Biochemist: The target is a globin domain-containing protein from Rhabditomorpha, possibly just one domain of it: MSGRRTSTTLIPLTQAQIHLVRALWRQIYTSKGPTVIGTSMYHRLCFKCPEVKEQIRRVQLPSKFQHHDSFVKAHCKAIGELIDQVVDSLDNLDNMTSELIRIGKVHALLLRGELTGKLWNMVAETFIDCTLEWGDRRCRSETVRKAWALIVAFVIEKIKLAETNAADATINASYRCVVVSFD

The starting design is a 93-residue minibinder: MTNEEEEKKIIKDLVEYLGEEEAKKILEFARKYGIDLEDDEYEERAEEAGLTEKEREGLDHLQAFARLKRAKNPGLTDEEIIEMFEKALEKSR

Here is the predicted structure of the unmutated complex.
């Protein structure tokens, strides 16, 4: 059981849900790896919202990348690794709160706010679609789907807190980091 | 975390949650119907057997354990997994 109290409507995960999600996720992560998982999510998101692809092409590349293709691949790997970190933290999701808010702030700054709320809703929808491909009916698929919905709701809520704290985004501009490192 | 570490955590959490009689009941259920019932059949069989909420969560622990075991050895049967689970529970008590 999670011990945290939040202002969110998120219902705490049961211990059984945590175990089921981790077991399923371990199989997926071991077989595909973070880059493949992140790339699948990225491609689905770009299909739903072509503006995402354009925004990423306009990002000023960090000095260690010579090509946007390498940047995109590293960003996709970071997405898969973030999901793994969230799954590792399911016993206490509050461990992820600071990192998720920071990710939200970096993206809010880069996207100039216009797409931020819509982007994250589409990310949530895309993530849920991906989790449906990972589940099956034979292994408590309804219980697992409900668990992923709660996890996604938590993640997106924390990321979107950056929109609520938009006035602080200018103050935190000096903390802008390579997008690859954080998402 | 390795599969073995997660398996031990599943067992430890379950031993702290379920008593021996509850564990016996879920193992009997799994032996009769299998570990990987579809959701609709699971709900029907669990209701017929009068499984409590605790016992249903215990079956979810068994399913997670089974997935980890089959990730390393896909050929394991339900009975082999149930025996491993039962043995692990006994050792942990």
């Amino acid at each position: 059981m999670s011990g945290r109290r939040t202002s969110t409507t998120l219902i705490p995960l049961t211990q059984a849900q945590i175990h089921l999600v981790r077991a399923l996720w371990r199989q997926i992560y071991t077989s595909k790896g973070p880059t493949v998982i992140g790339t699948s999510m990225y491609h689905r998101l770009c299909f739903k919202c072509p503006e995402v692809k354009e925004q990423i092409r306009r990002v000023q590349l960090p000095s260690k990348f010579q090509h946007h293709d390498s940047f995109v691949k590293a960003h996709c790997k970071a997405i898969g690794e973030l999901i793994d970190q969230v799954v590792d933290s399911l016993d206490n999701l509050d461990n992820m709160t600071s990192e998720l808010i920071r990710i939200g702030k970096v993206h809010a700054l880069l996207l100039r706010g216009e797409l931020t709320g819509k982007l994250w809703n589409m990310v949530a929808e895309t993530f849920i679609d991906c989790t449906l491909e990972w589940g099956d009916r034979r292994c408590r698929s309804e219980t697992v789907r409900k668990a992923w919905a709660l996890i996604v709701a938590f993640v997106i809520e924390k990321i979107k807190l950056a929109e609520t704290n938009a006035a602080d985004a200018t103050i935190n501009a000096s903390y802008r980091c390579v997008v690859v490192s954080f998402d | 975390m390795t599969n073995e570490e997660e398996e031990k955590k599943i067992i430890k959490d379950l031993v702290e949650y379920l008593g021996e009689e509850e564990a016996k009941k879920i193992l009997e259920f799994a032996r009769k119907y299998g570990i990987d019932l579809e959701d609709d059949e699971y709900e029907e069989r669990a209701e017929e057997a009068g499984l409590t909420e605790k016992e249903r969560e215990g079956l979810d622990h068994l399913q997670a354990f089974a997935r980890l075991k089959r990730a390393k050895n896909p050929g394991l049967t339900d009975e082999e997994i149930i025996e491993m689970f039962e043995k692990a529970l006994e050792k942990s008590r």

Where do they meet?

Structural biologist: Binder helix 4 lies across a helical patch formed by target A16, H19, L20, A23 and L24, with binder helix 1 alongside. Polar target residues, including R22, R26, Q27, D91 and R138, surround it. Every structure, and every rise, fall or lack of change in affinity, is computed rather than measured.

Biochemist: Each mutant is built on the incumbent, the best design so far, and compared with it. What do K9N and A64T do to the start?

Structural biologist: Predicted affinity falls. Originally, binder K9 forms a salt bridge with target D91, though close to the like-charged R22, and binder A64 rests on target H19 and L20. The mutant cannot be placed reliably, so its contacts offer no explanation.

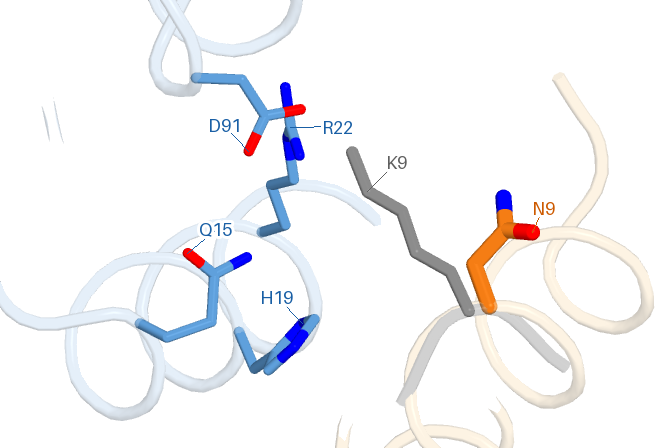
K9N overlaid on the earlier pose near target H19, R22 and D91, with the old side chain gray, the new one orange and target residues blue. Only one of the repeated predictions is pictured each time, with dashes for its possible hydrogen bonds; some don't hold up in repeat predictions, and the text doesn't count them.

Biochemist: What about L37G with R67Y?

Structural biologist: The pair lowers predicted affinity. Binder L37, in a loop, only grazes target R137 and R138, while R67 on helix 4 touches target L24, hydrogen-bonds to Q27 and pairs with D136. The new pose is again uncertain, and neither mutation can be singled out.

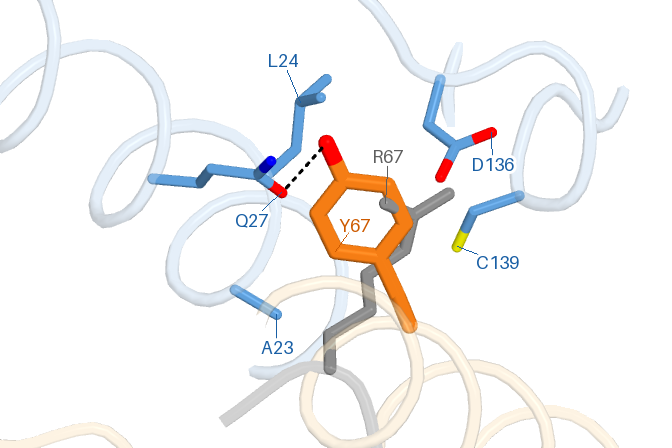
R67Y beside target L24, Q27 and D136.

Biochemist: And R67I alone?

Structural biologist: Predicted affinity rises sharply, making this the incumbent. Isoleucine gives up arginine's hydrogen bond and salt bridge, and nestles against target A23, L24, Q27 and R138. This spot seems to value compact hydrophobic packing above those polar bonds, which must compete with water.

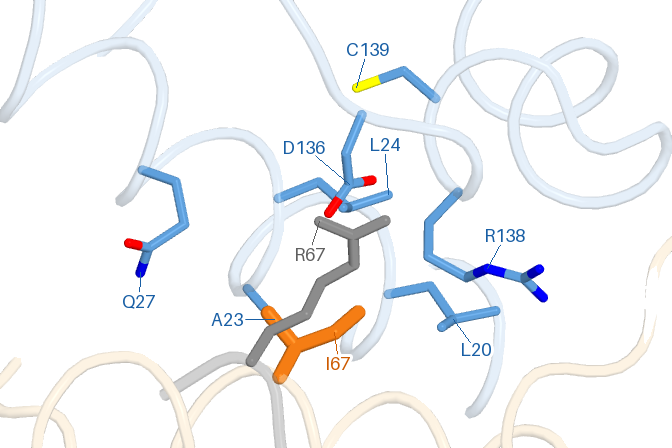
R67I among target A23, L24, Q27, D136 and R138.

Biochemist: How does H61N fare?

Structural biologist: Here predicted affinity falls. On binder helix 4, histidine spans target Q15, A16 and H19, whereas the smaller asparagine reaches only A16. The lost coverage probably outweighs a new backbone hydrogen bond between binder M1 and target R26.

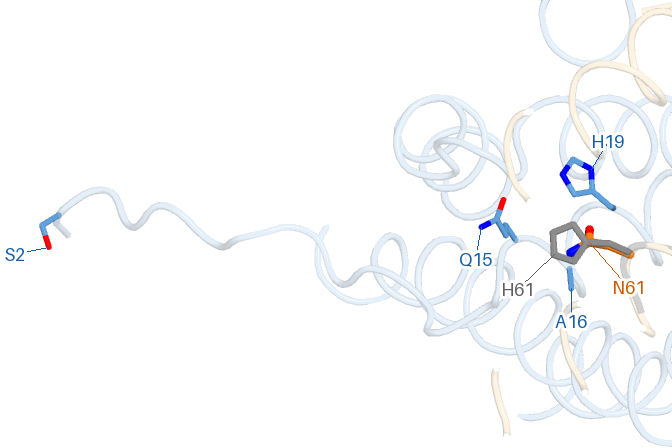
H61N near target Q15, A16 and H19.

Biochemist: What happens with I67F?

Structural biologist: There is a large fall in predicted affinity. Phenylalanine still touches target A23 and L24, but exchanges Q27 and R138 for D136. Both side chains are hydrophobic, so shape is the likely difference: a broad, flat ring may not settle where a short, branched chain does.

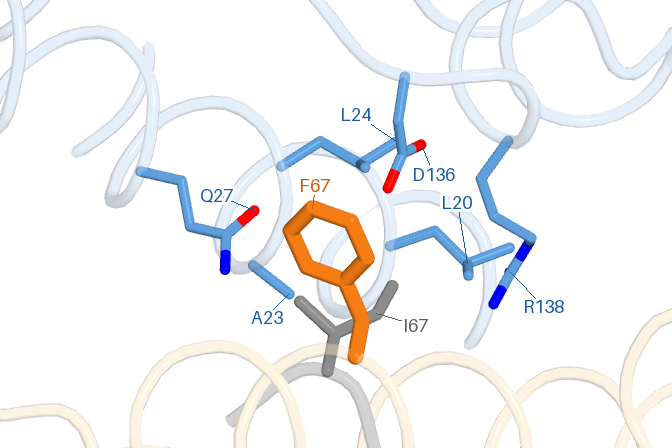
I67F with target A23, L24, Q27, D136 and R138.

Biochemist: And I67Y?

Structural biologist: Predicted affinity falls steeply here too. Tyrosine meets target A23, L24, Q27 and C139 but loses R138, and binder D39 now sits near the like-charged target E142. Adding a hydroxyl apparently does not make up for the ring's bulk, and I67 stays.

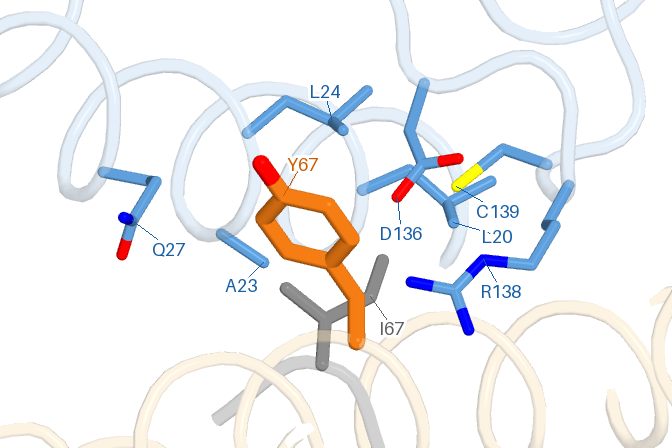
I67Y with target A23, L24, Q27 and C139.

Biochemist: What comes of D60L with A71L?

Structural biologist: Predicted affinity rises, and both helix 4 mutations are carried forward. Binder L60 touches target A16 and L20 as aspartate did, but without holding a charge against nonpolar side chains. Binder L71 reaches target R26 and Q27, where alanine had no lasting contact. Either change, or both, could account for the gain.

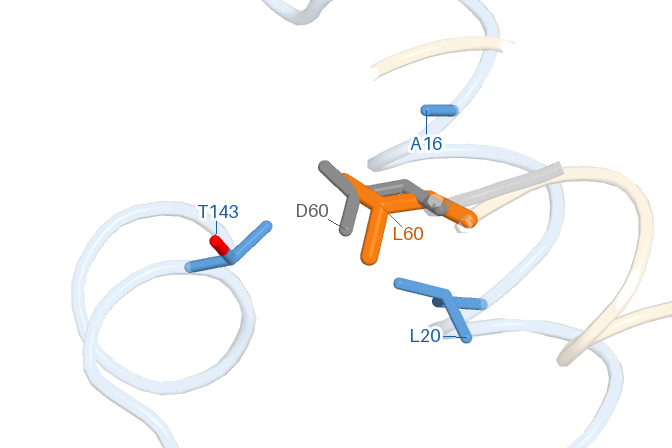
D60L near target A16, L20 and T143.

Biochemist: How about I67E with L68I?

Structural biologist: That brings a steep fall in predicted affinity. Binder E67 keeps target A23 and L24 and forms a salt bridge with R138, but loses Q27. Binder residue 68 touches target A23 either way. I suspect the cost of stripping water from a carboxylate, although L68I may contribute.

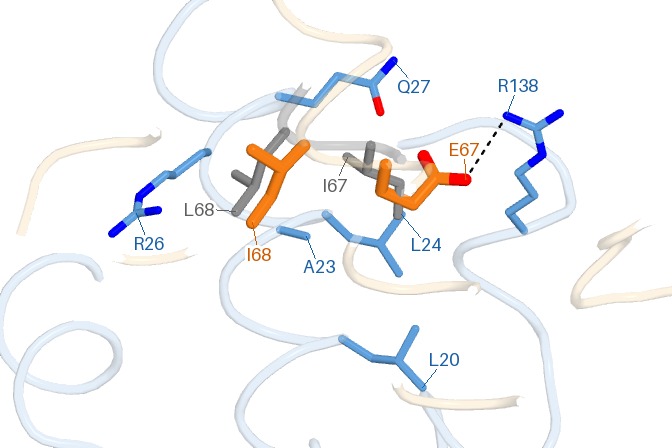
I67E and L68I near target A23, L24, Q27 and R138.

Biochemist: And D13E together with I67Y?

Structural biologist: Predicted affinity falls a long way. On binder helix 1, E13 preserves aspartate's contact with target Q15 and hydrogen bond to H19, adding packing on H19. Binder Y67 picks up target L20 and loses Q27. Tyrosine is the likelier cause, given its earlier result alone, but the effect of D13E is not isolated.

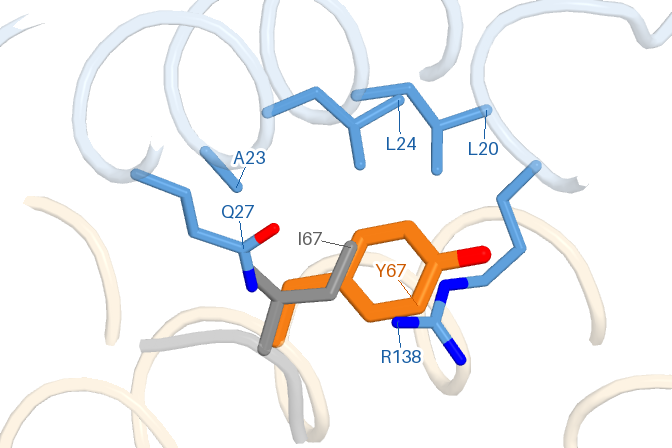
I67Y among target L20, A23, L24, Q27 and R138.

Biochemist: What do K9E and L60E do?

Structural biologist: They lower predicted affinity. Binder K9 leans on target H19 in the incumbent, while E9 hardly reaches it. Binder E60 gains a hydrogen bond to target T143 but puts a charge back against A16 and L20. That fits a nonpolar preference at position 60, without proving it.

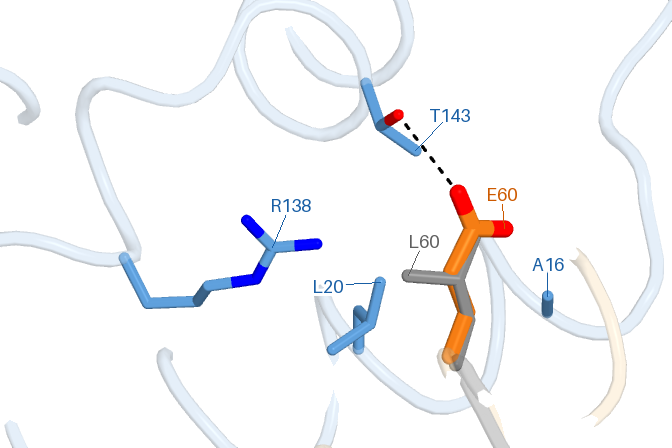
L60E beside target A16, L20 and T143.

Biochemist: What about E6Y with H61I?

Structural biologist: Predicted affinity rises, and this mutant becomes the incumbent. On binder helix 1, Y6 gives up glutamate's salt bridge with target R22, lies against R22 and R26, and hydrogen-bonds to D88. Binder I61 covers target Q15, A16 and H19 as histidine did, with a more hydrophobic surface. Aromatic packing on arginines and better nonpolar burial are both plausible contributors.

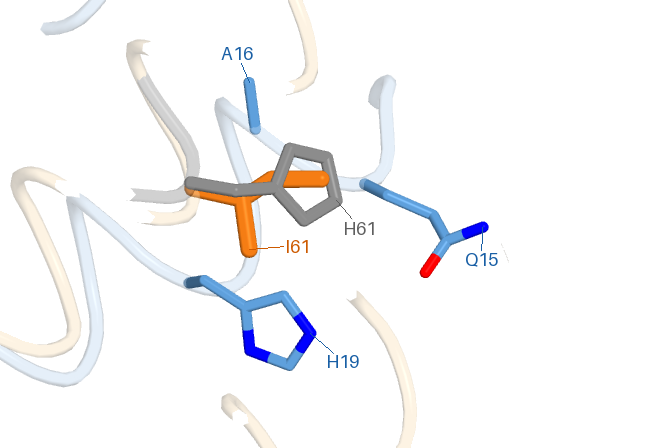
H61I against target Q15, A16 and H19.

Biochemist: How does E57M compare?

Structural biologist: Predicted affinity is about the same, so the incumbent stays. On binder helix 4, E57 hydrogen-bonds to target T14 and the backbone of A16, while methionine simply rests on T14. Those bonds may bring little net benefit.

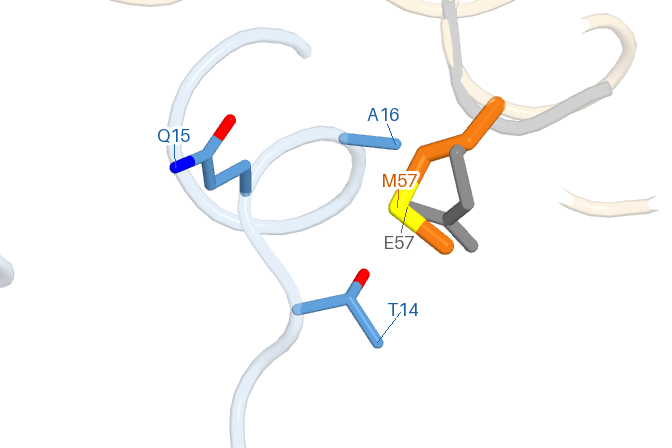
E57M near target T14, Q15 and A16.

Biochemist: And M1D with Y6W?

Structural biologist: This time predicted affinity falls. Tryptophan retains the packing on target R22 and R26 but loses tyrosine's hydrogen bond to D88. Binder M1's backbone bond to target D88 also goes, as aspartate makes no stable contact. Losing hold of D88 may be the cost, through either mutation.

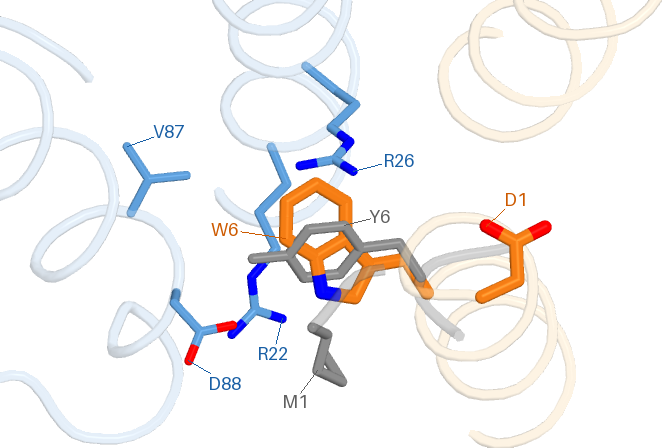
Y6W and M1D with target R22, R26 and D88.

Biochemist: What does M1K do?

Structural biologist: It leaves predicted affinity essentially level and is not kept. At the binder's N-terminus, lysine forms a salt bridge with target D88, and the backbone hydrogen bond switches from D88 to R26. Losses elsewhere, including the salt bridge from binder D36 to target R137, may offset this.

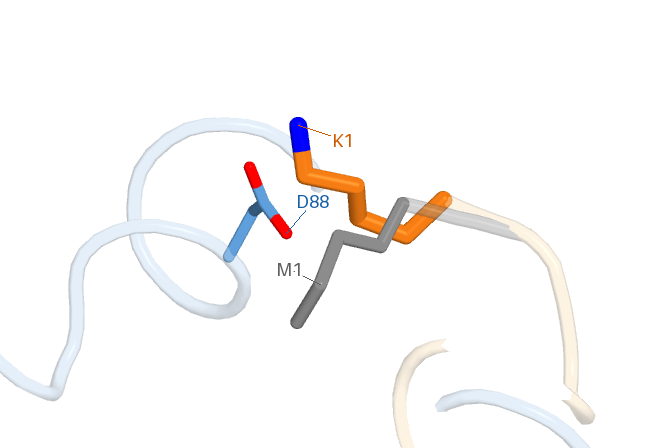
M1K beside target D88.

Biochemist: How about K25A with E57D?

Structural biologist: Predicted affinity hardly moves, and the incumbent stands. Position 25, on binder helix 2, has no persistent target contact in either form. Binder D57 touches target A16 without glutamate's hydrogen bonds, again suggesting that they are dispensable.

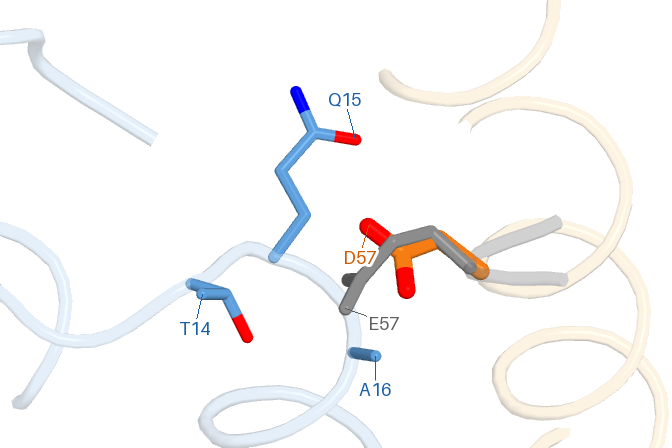
E57D near target T14, Q15 and A16.

Biochemist: And N3F with I61R?

Structural biologist: Predicted affinity falls sharply. On binder helix 1, F3 touches target R26 and T30 but cannot reproduce asparagine's hydrogen bonds to them. Binder R61 still contacts target Q15, A16 and H19, but brings a long, charged side chain with no acidic partner among them. Either change could be costly.

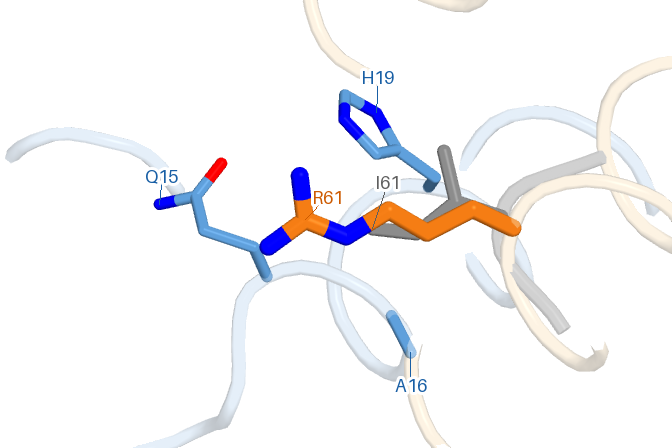
I61R against target Q15, A16 and H19.

Biochemist: What happens with M1R and N3E?

Structural biologist: Predicted affinity holds roughly steady, so neither is adopted. Binder R1 loses the backbone bond to target D88, while binder E3 replaces hydrogen bonds to target R26 and T30 with a salt bridge to R26. This end of the binder seems to accept different polar arrangements, though opposing effects could be cancelling.

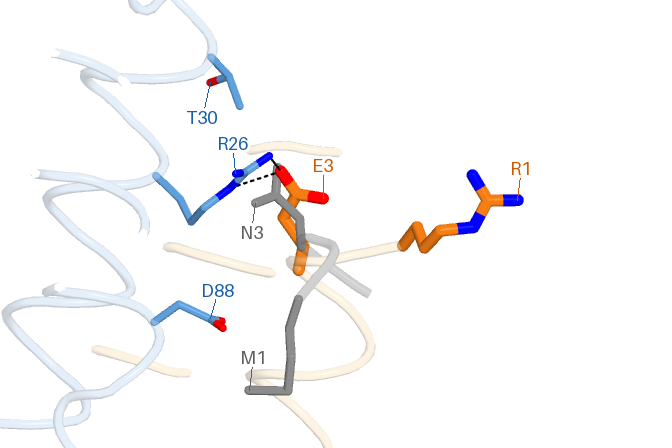
N3E and M1R near target R26, T30 and D88.

Biochemist: Which design is best overall?

Structural biologist: The one carrying E6Y, D60L, H61I, R67I and A71L. Its interface is confidently modelled, and its predicted affinity is far above that of the start: MTNEEYEKKIIKDLVEYLGEEEAKKILEFARKYGIDLEDDEYEERAEEAGLTEKEREGLLILQAFAILKRLKNPGLTDEEIIEMFEKALEKSR

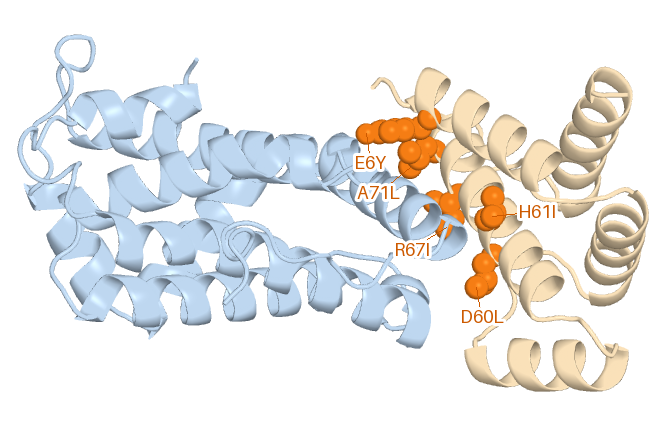
The whole final complex, with the target pale blue, the binder pale orange and side chains that differ from the start as orange spheres.

Biochemist: So what does this target want from a binder?

Structural biologist: The predictions favor an aliphatic face on binder helix 4, covering target A16, H19, L20, A23 and L24. Isoleucine at binder position 67 has the clearest support, because its large gain comes from a single mutation. Binder L60, I61 and L71 extend that face around the retained A64 and L68, though their gains come from paired mutations.

On binder helix 1, the favored design has tyrosine at position 6, able both to lie against target R22 and R26 and to bond with D88. Binder positions 1 and 57 look more tolerant, and an extra salt bridge is no guarantee of higher predicted affinity.

The predictions argue against aromatic or charged residues at binder position 67 and a short polar one at 61. More tentatively, they disfavor an acid at 60 and arginine at 61. They favor leucine and isoleucine in the middle of the interface, with charged groups around its rim.